# Designing a minibinder against V-type ATP synthase subunit F

The binder covered a largely hydrophobic surface of bacterial V-type ATP synthase subunit F: a floor of strands, flanked by helices and edged by loops carrying some charged side chains. The binder itself was a helical miniprotein of 94 residues. All structures and binding effects described here were inferred by computation, and none was observed in an experiment.

Target sequence: MANKIAAIGKRDAILPYKAIGVEIYITEEKNEFKTIIEKLVKEEYAIVLVTEEIAEKYADIIKEYNEYMIPSIIPVPGTEGSTGYGARRLREAVKKAVGADIYAE

Starting binder: SLRELVREVLEAALNGGSPDEIREVFEKIAEMQAELRPPGKKASEDQRRIKKIAEILLTKLAEAFFDSDLTPEERREEVDEASELVEELEKKLS

Each mutant was built on the baseline, meaning the best design up to that point, and compared with it. Mutations were always in the binder, and the partners they touched belonged to the target.

1. The model suggested that Lys60Phe, Phe66Met and Asp67Gln left affinity far lower than before. In helix 3, Phe60 packed against target Leu90, where lysine had only grazed Arg91. Met66 kept Pro16 and Tyr17, but both it and loop residue Gln67 lost Pro77, the glutamine moving to Ser82. The whole pose shifted, making blame hard to assign.

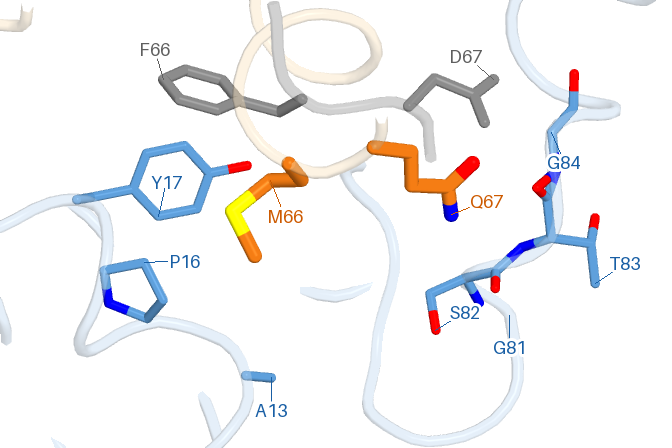
Phe66Met and Asp67Gln near target Pro16, Tyr17 and Ser82, with old side chains gray, new ones orange and target residues blue. Only one of the repeated predictions is pictured each time, with dashes for its possible hydrogen bonds; a bond that most other predictions lack is treated as absent in the text.

2. With Ile29Arg, Pro38Phe, Ile53Val and Ala62Leu swapped in, the binder was predicted to end up much weaker. It could not be placed reliably on the target. Ile29 had rested on target Ile47 and Ala62 on Val76, so added charge or bulk may have suited the strand floor poorly. Pro38 and Ile53 had made little or no contact.

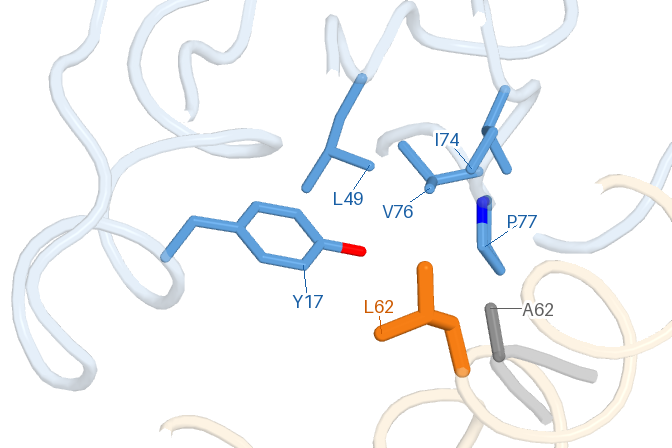
Ala62Leu with target Tyr17, Leu49 and Val76.

3. The Phe66Asp, Glu78Arg variant was expected to lose much of its affinity. Asp66 kept target Pro77 but gave up Pro16 and Tyr17, whose rings offer a carboxylate little. In helix 4, the charge reversal at 78 removed a salt bridge to target Arg91. Either loss could have mattered.

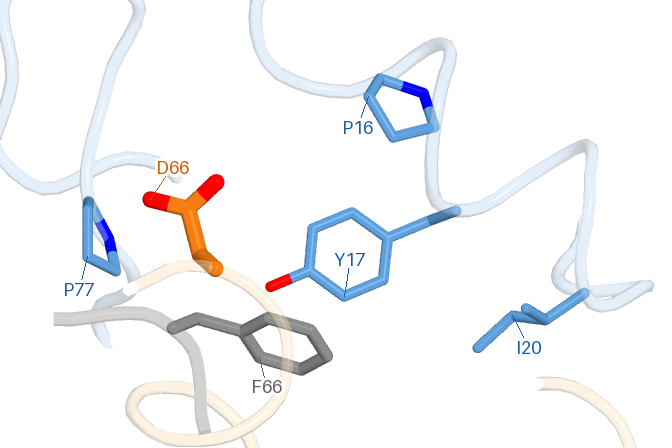
Phe66Asp with target Pro16, Tyr17 and Pro77.

4. Predicted binding after Glu27Gln and Phe66Met: improved. In helix 2, Gln27 traded packing on target Ile5 for a hydrogen bond to the Asn3 backbone, which an amide can donate and a carboxylate cannot. Met66 again held Pro16 and Tyr17, so methionine alone was unlikely to explain mutant 1. Both mutations entered the baseline.

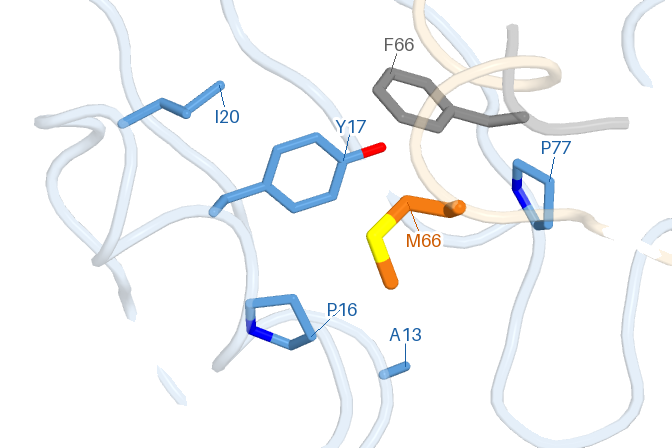
Phe66Met with target Pro16, Tyr17 and Pro77.

5. The short version for Lys42Arg and Leu58Phe: much worse binding was predicted. No trustworthy pose emerged. Arginine preserved the charge that had paired with target Glu67, so suspicion fell more on Phe58, whose ring may have crowded the spot leucine had filled against Ile47 and Ile74.

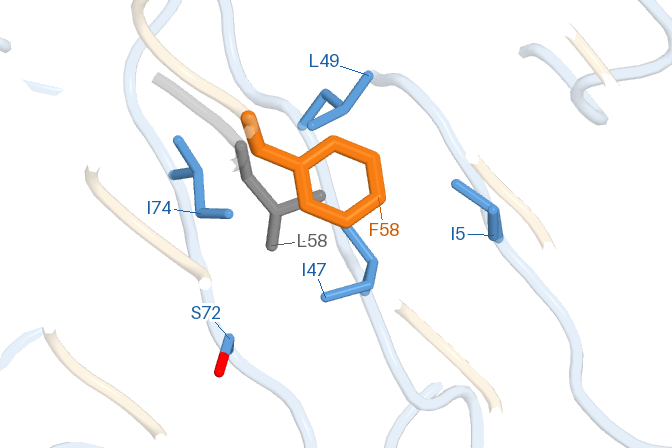
Leu58Phe with target Ile47, Leu49 and Ile74.

6. The Gln33Ala, Glu55Asn, Phe65Met and Met66Arg variant was modelled as a far weaker binder than the baseline. Its placement was uncertain. Gln33 and Glu55 had both touched target Ser72, while Phe65 and Met66 had covered Pro16 and Tyr17. Removing a ring and adding a charge at that nonpolar patch was one plausible cause.

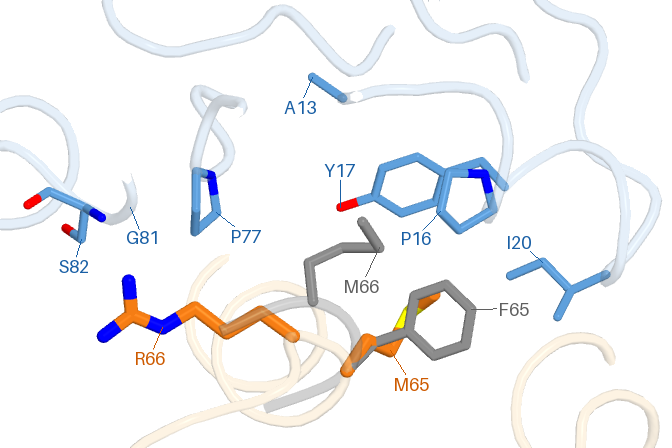
Met66Arg and Phe65Met with target Pro16, Tyr17 and Ile20.

7. The model suggested that Ala43Lys, Leu58Thr and Ala62Ile lowered affinity sharply. Loop residue 43 lost its backbone hydrogen bond to target Glu67 and its packing on Tyr68 and Met69. The shorter Thr58 kept Ile74 but lost Ile47. Ile62 added Tyr17 and Leu49, yet the extra contact did not rescue the combination.

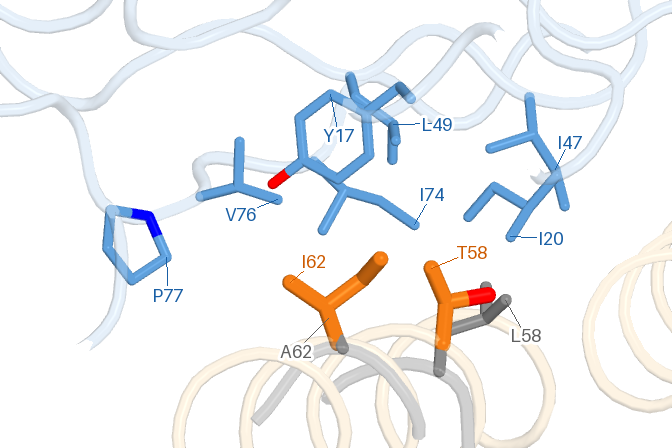
Ala62Ile and Leu58Thr with target Tyr17, Ile47, Leu49 and Ile74, the old binder overlaid on the new pose.

8. Given Gln27Met, Arg37Lys, Lys42Met and Leu85Phe, the binder came out weaker in the prediction. Met27 exchanged the hydrogen bond to target Asn3 for packing on Ile5. Loop residues 37 and 42 lost their salt bridges to Glu44 and Glu67. These polar losses may have outweighed Phe85's new contact with Tyr103.

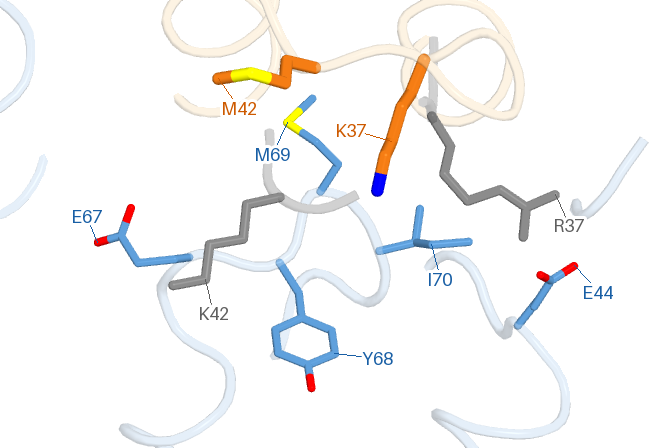
Arg37Lys and Lys42Met with target Glu44, Glu67 and Met69.

9. The Gln33Met, Ala62Asp variant was expected to suffer a large drop in affinity. Met33 stayed on target Met69 but lost the hydrogen bonds to its backbone and to Ser72. Asp62 hydrogen-bonded to Tyr17, but placing a charge against Val76 probably cost more in shed water than that bond repaid.

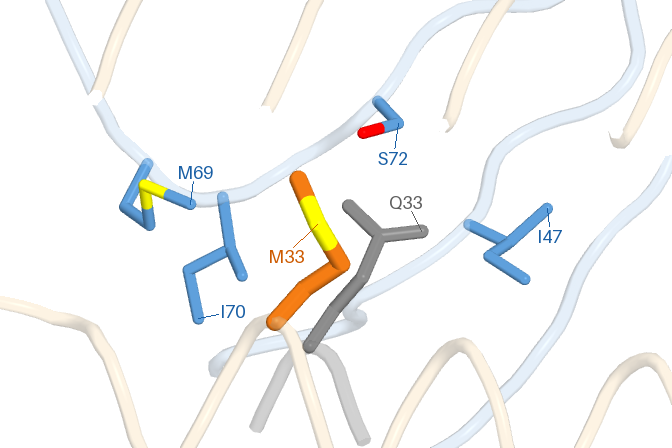
Gln33Met with target Ile47, Met69 and Ser72.

10. Computed binding after Ala30Glu, Ala43Glu and Leu89Trp: greatly reduced. No dependable complex was obtained. Ala30 had sat against target Ile5 and Ile47, Ala43 beside Glu67, and Leu89 on Val94. A buried charge, repulsion between acids or excess bulk could each have been responsible.

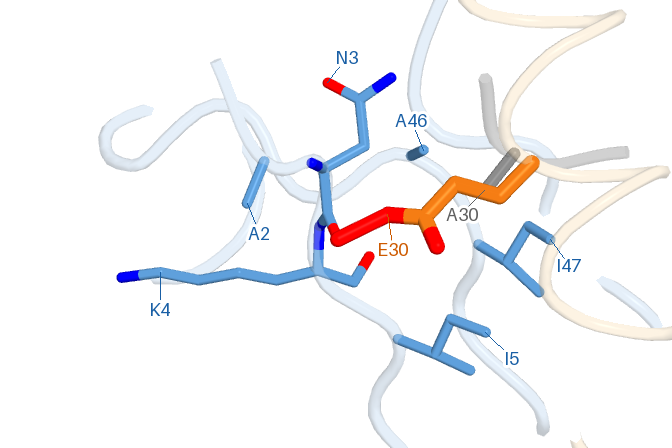
Ala30Glu with target Asn3, Ile5 and Ile47.

11. The forecast for Arg37Glu, Ala43Lys and Glu81Asp, in short: worse binding. Glu37 lost the salt bridge to target Glu44, and the shorter Asp81 lost the one to Arg91. Glu37 and, this time, Lys43 hydrogen-bonded to the target's loop backbone, but binder Lys42 let go of Glu67. The new bonds apparently did not replace the charge pairs.

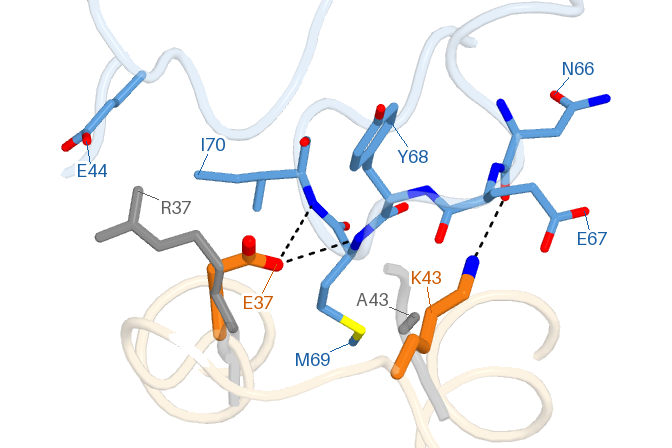
Ala43Lys and Arg37Glu with target Glu44, Asn66, Glu67 and Met69.

12. The Leu36Asn, Glu55Gln variant was a weaker predicted binder than the baseline. Asn36, at the end of helix 2, only brushed target Met69, on which leucine had packed. Gln55 kept Ile74 but left Ser72, and binder Gln33 lost its hydrogen bond to Met69. Together these changes may have loosened the hold on that loop.

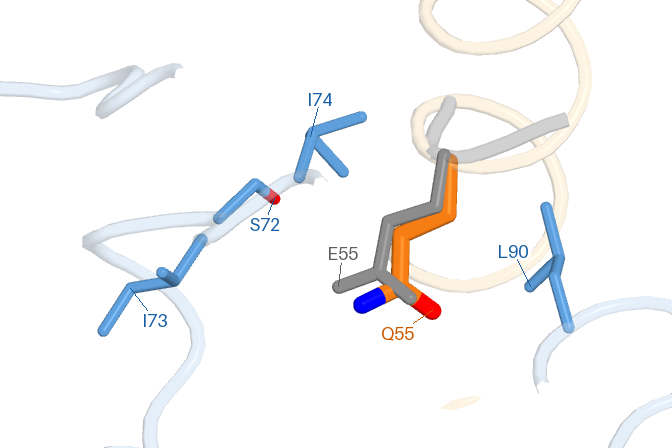
Glu55Gln with target Ser72 and Ile74.

13. According to the model, Gln27Met and Lys60Thr left affinity lower than before. As in mutant 8, Met27 packed on target Ile5 and could not hydrogen-bond to Asn3. Lys60 had scarcely reached Ala87 and Thr60 had no steady partner, so position 27 was the likelier cause.

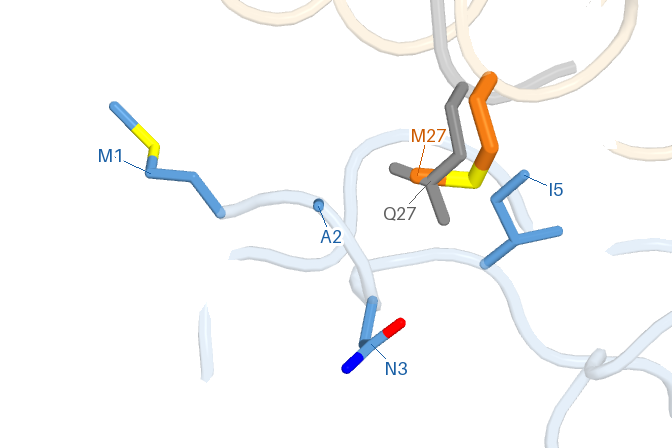
Gln27Met with target Asn3 and Ile5.

14. Swapping in Gln27Glu, Ile50Val, Glu88Lys and Lys92Arg gave a binder expected to be weaker. The bond from 27 to target Asn3 vanished again, and Arg92 in helix 4 lost lysine's hydrogen bond to the Val98 backbone. Val50 still packed on Met69 and position 88 stayed peripheral, so the lost bonds offered the simplest explanation.

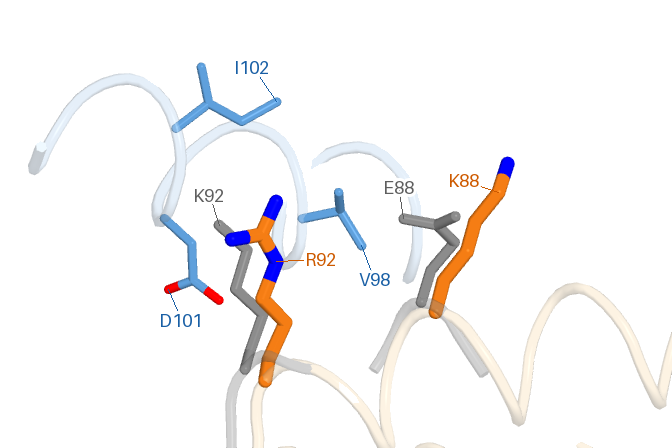
Lys92Arg and Glu88Lys with target Val98, Asp101 and Ile102.

15. The Arg23Glu, Ala34Val and Glu88Ala variant was predicted to gain affinity. In helix 2, Glu23 packed on target Ile20 as arginine had, and Val34 lightly touched Asn3, Ala46 and Ile70. Ala88 still only skimmed Val98, and some packing was lost elsewhere, so the contacts did not explain the gain. All three mutations were carried forward.

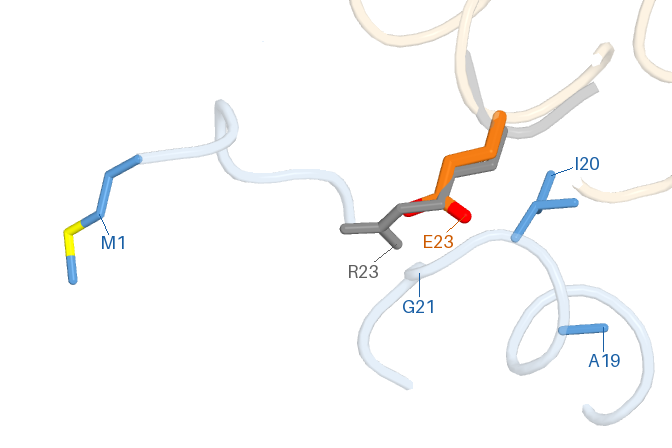
Arg23Glu with target Ala19, Ile20 and Gly21.

16. Modelled binding after Gln33Leu, Lys52Leu, Thr59Leu and Leu85Glu: improved. Where threonine had made only glancing contact, Leu59 packed on target Val76, Gly86, Ala87 and Leu90. Leu52 added Val94 to Ala93, and Glu85 kept Val94 while hydrogen-bonding to Tyr103. Leu33 gave up glutamine's hydrogen bonds, which were evidently dispensable here. Better coverage of the target's nonpolar helix plausibly helped, and all four mutations joined the baseline.

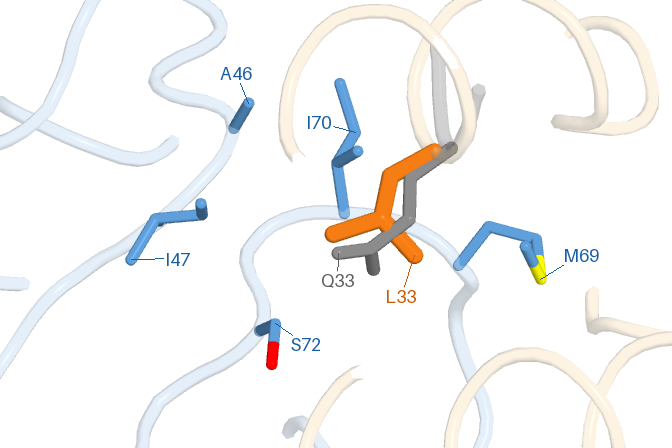
Gln33Leu with target Ile47, Met69 and Ser72.

17. The short version for Gln47Gly and Glu84Lys: little predicted change. Gly47 in helix 3 lost most of its contact with target Met69, while Lys84, at a previously unengaged position, hydrogen-bonded to the Ile102 backbone. The effects may have been small or may have cancelled. The baseline stayed.

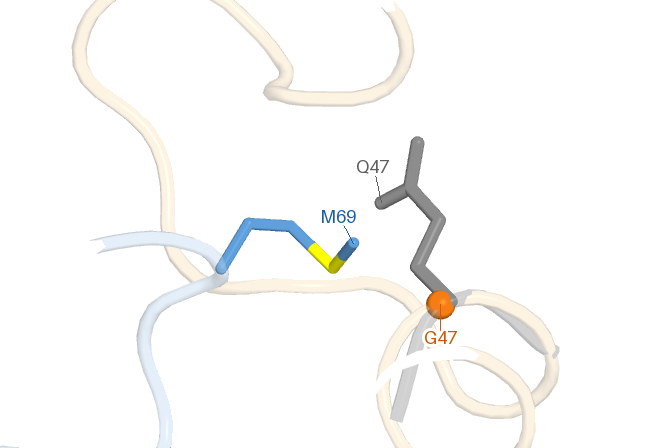
Gln47Gly with target Met69.

18. The Glu31Asp, Leu36Thr and Lys42Asp variant was computed to bind about like the baseline, which was retained. Asp31 hydrogen-bonded to target Asn3 and Thr36 packed on Met69, while Asp42 lost Glu67 and Tyr68. The Lys42 salt bridge therefore seemed expendable in this setting, a caution against blaming its loss alone for mutants 8 and 11.

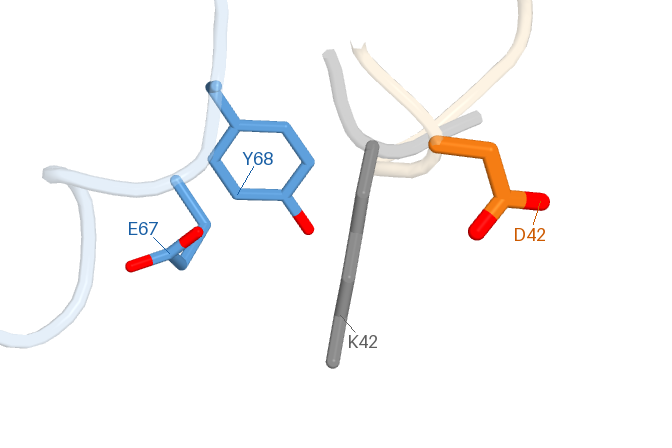
Lys42Asp with target Glu67 and Tyr68.

19. The model suggested that Glu23Lys, Glu55Asp and Met66Phe left affinity roughly where it was. Lys23 still packed on target Ile20. Asp55 kept Ser72 and Ile74 but lost a salt bridge to Arg89. Phe66 held Pro16 and Tyr17, trading Gly78 and Thr79 for Ile20. The central contacts survived, perhaps explaining the tolerance, and the baseline stood.

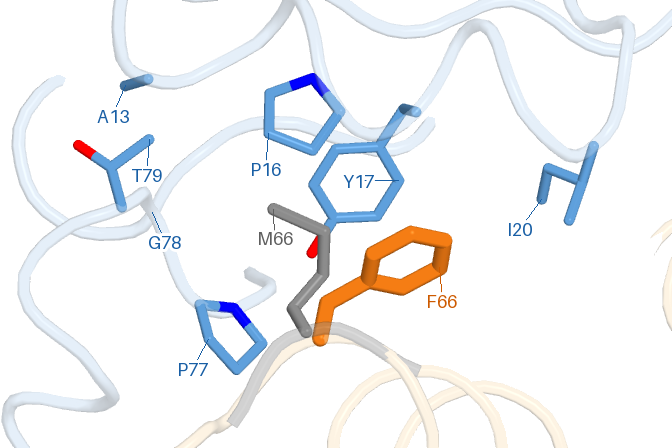
Met66Phe with target Pro16, Tyr17 and Ile20.

The best design was mutant 16, which combined Arg23Glu, Glu27Gln, Gln33Leu, Ala34Val, Lys52Leu, Thr59Leu, Phe66Met, Leu85Glu and Glu88Ala. It had a confidently modelled interface and was predicted to bind far better than the starting binder.

Final binder: SLRELVREVLEAALNGGSPDEIEEVFQKIAEMLVELRPPGKKASEDQRRIKLIAEILLLKLAEAFMDSDLTPEERREEVDEASEEVEALEKKLS

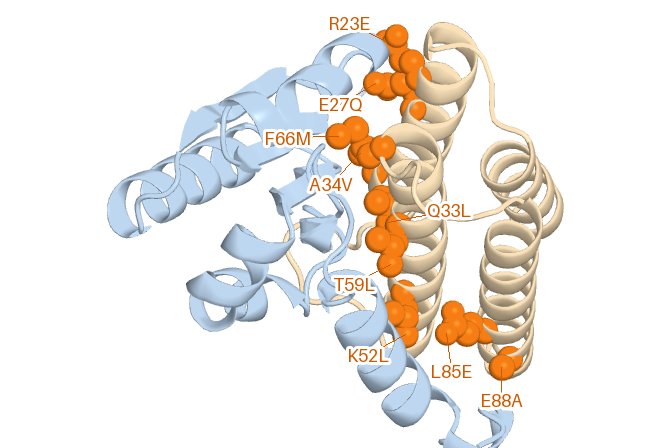
The final complex, with the target pale blue, the binder pale orange and side chains that differ from the start as orange spheres.

Because mutations always came in groups, the lessons for single positions remained inferences. On the target's strand floor of Ile5, Ile47, Leu49, Ile74 and Val76, the predictions favored closely fitted nonpolar residues: binder Phe26, Ile29 and Leu58, with small alanines at 30 and 62. Target Pro16 and Tyr17 suited binder Phe65 and either methionine or phenylalanine at 66. The target helix bearing Leu90 and Val94 suited leucines at binder positions 52 and 59.

Around that core, the favored polar contacts were binder Gln27 to the target's Asn3 backbone, Arg37 to Glu44, an acid at 55 to Ser72, Glu81 to Arg91 and Glu85 to Tyr103. Binder Ala43 and Lys51 held the backbone around target Glu67 and Tyr68, while position 23 accepted either charge. The predictions argued against putting charges at binder positions 29, 30, 62 or 66, enlarging Ala62, resizing Leu58, or giving up the hydrogen bond from Gln27.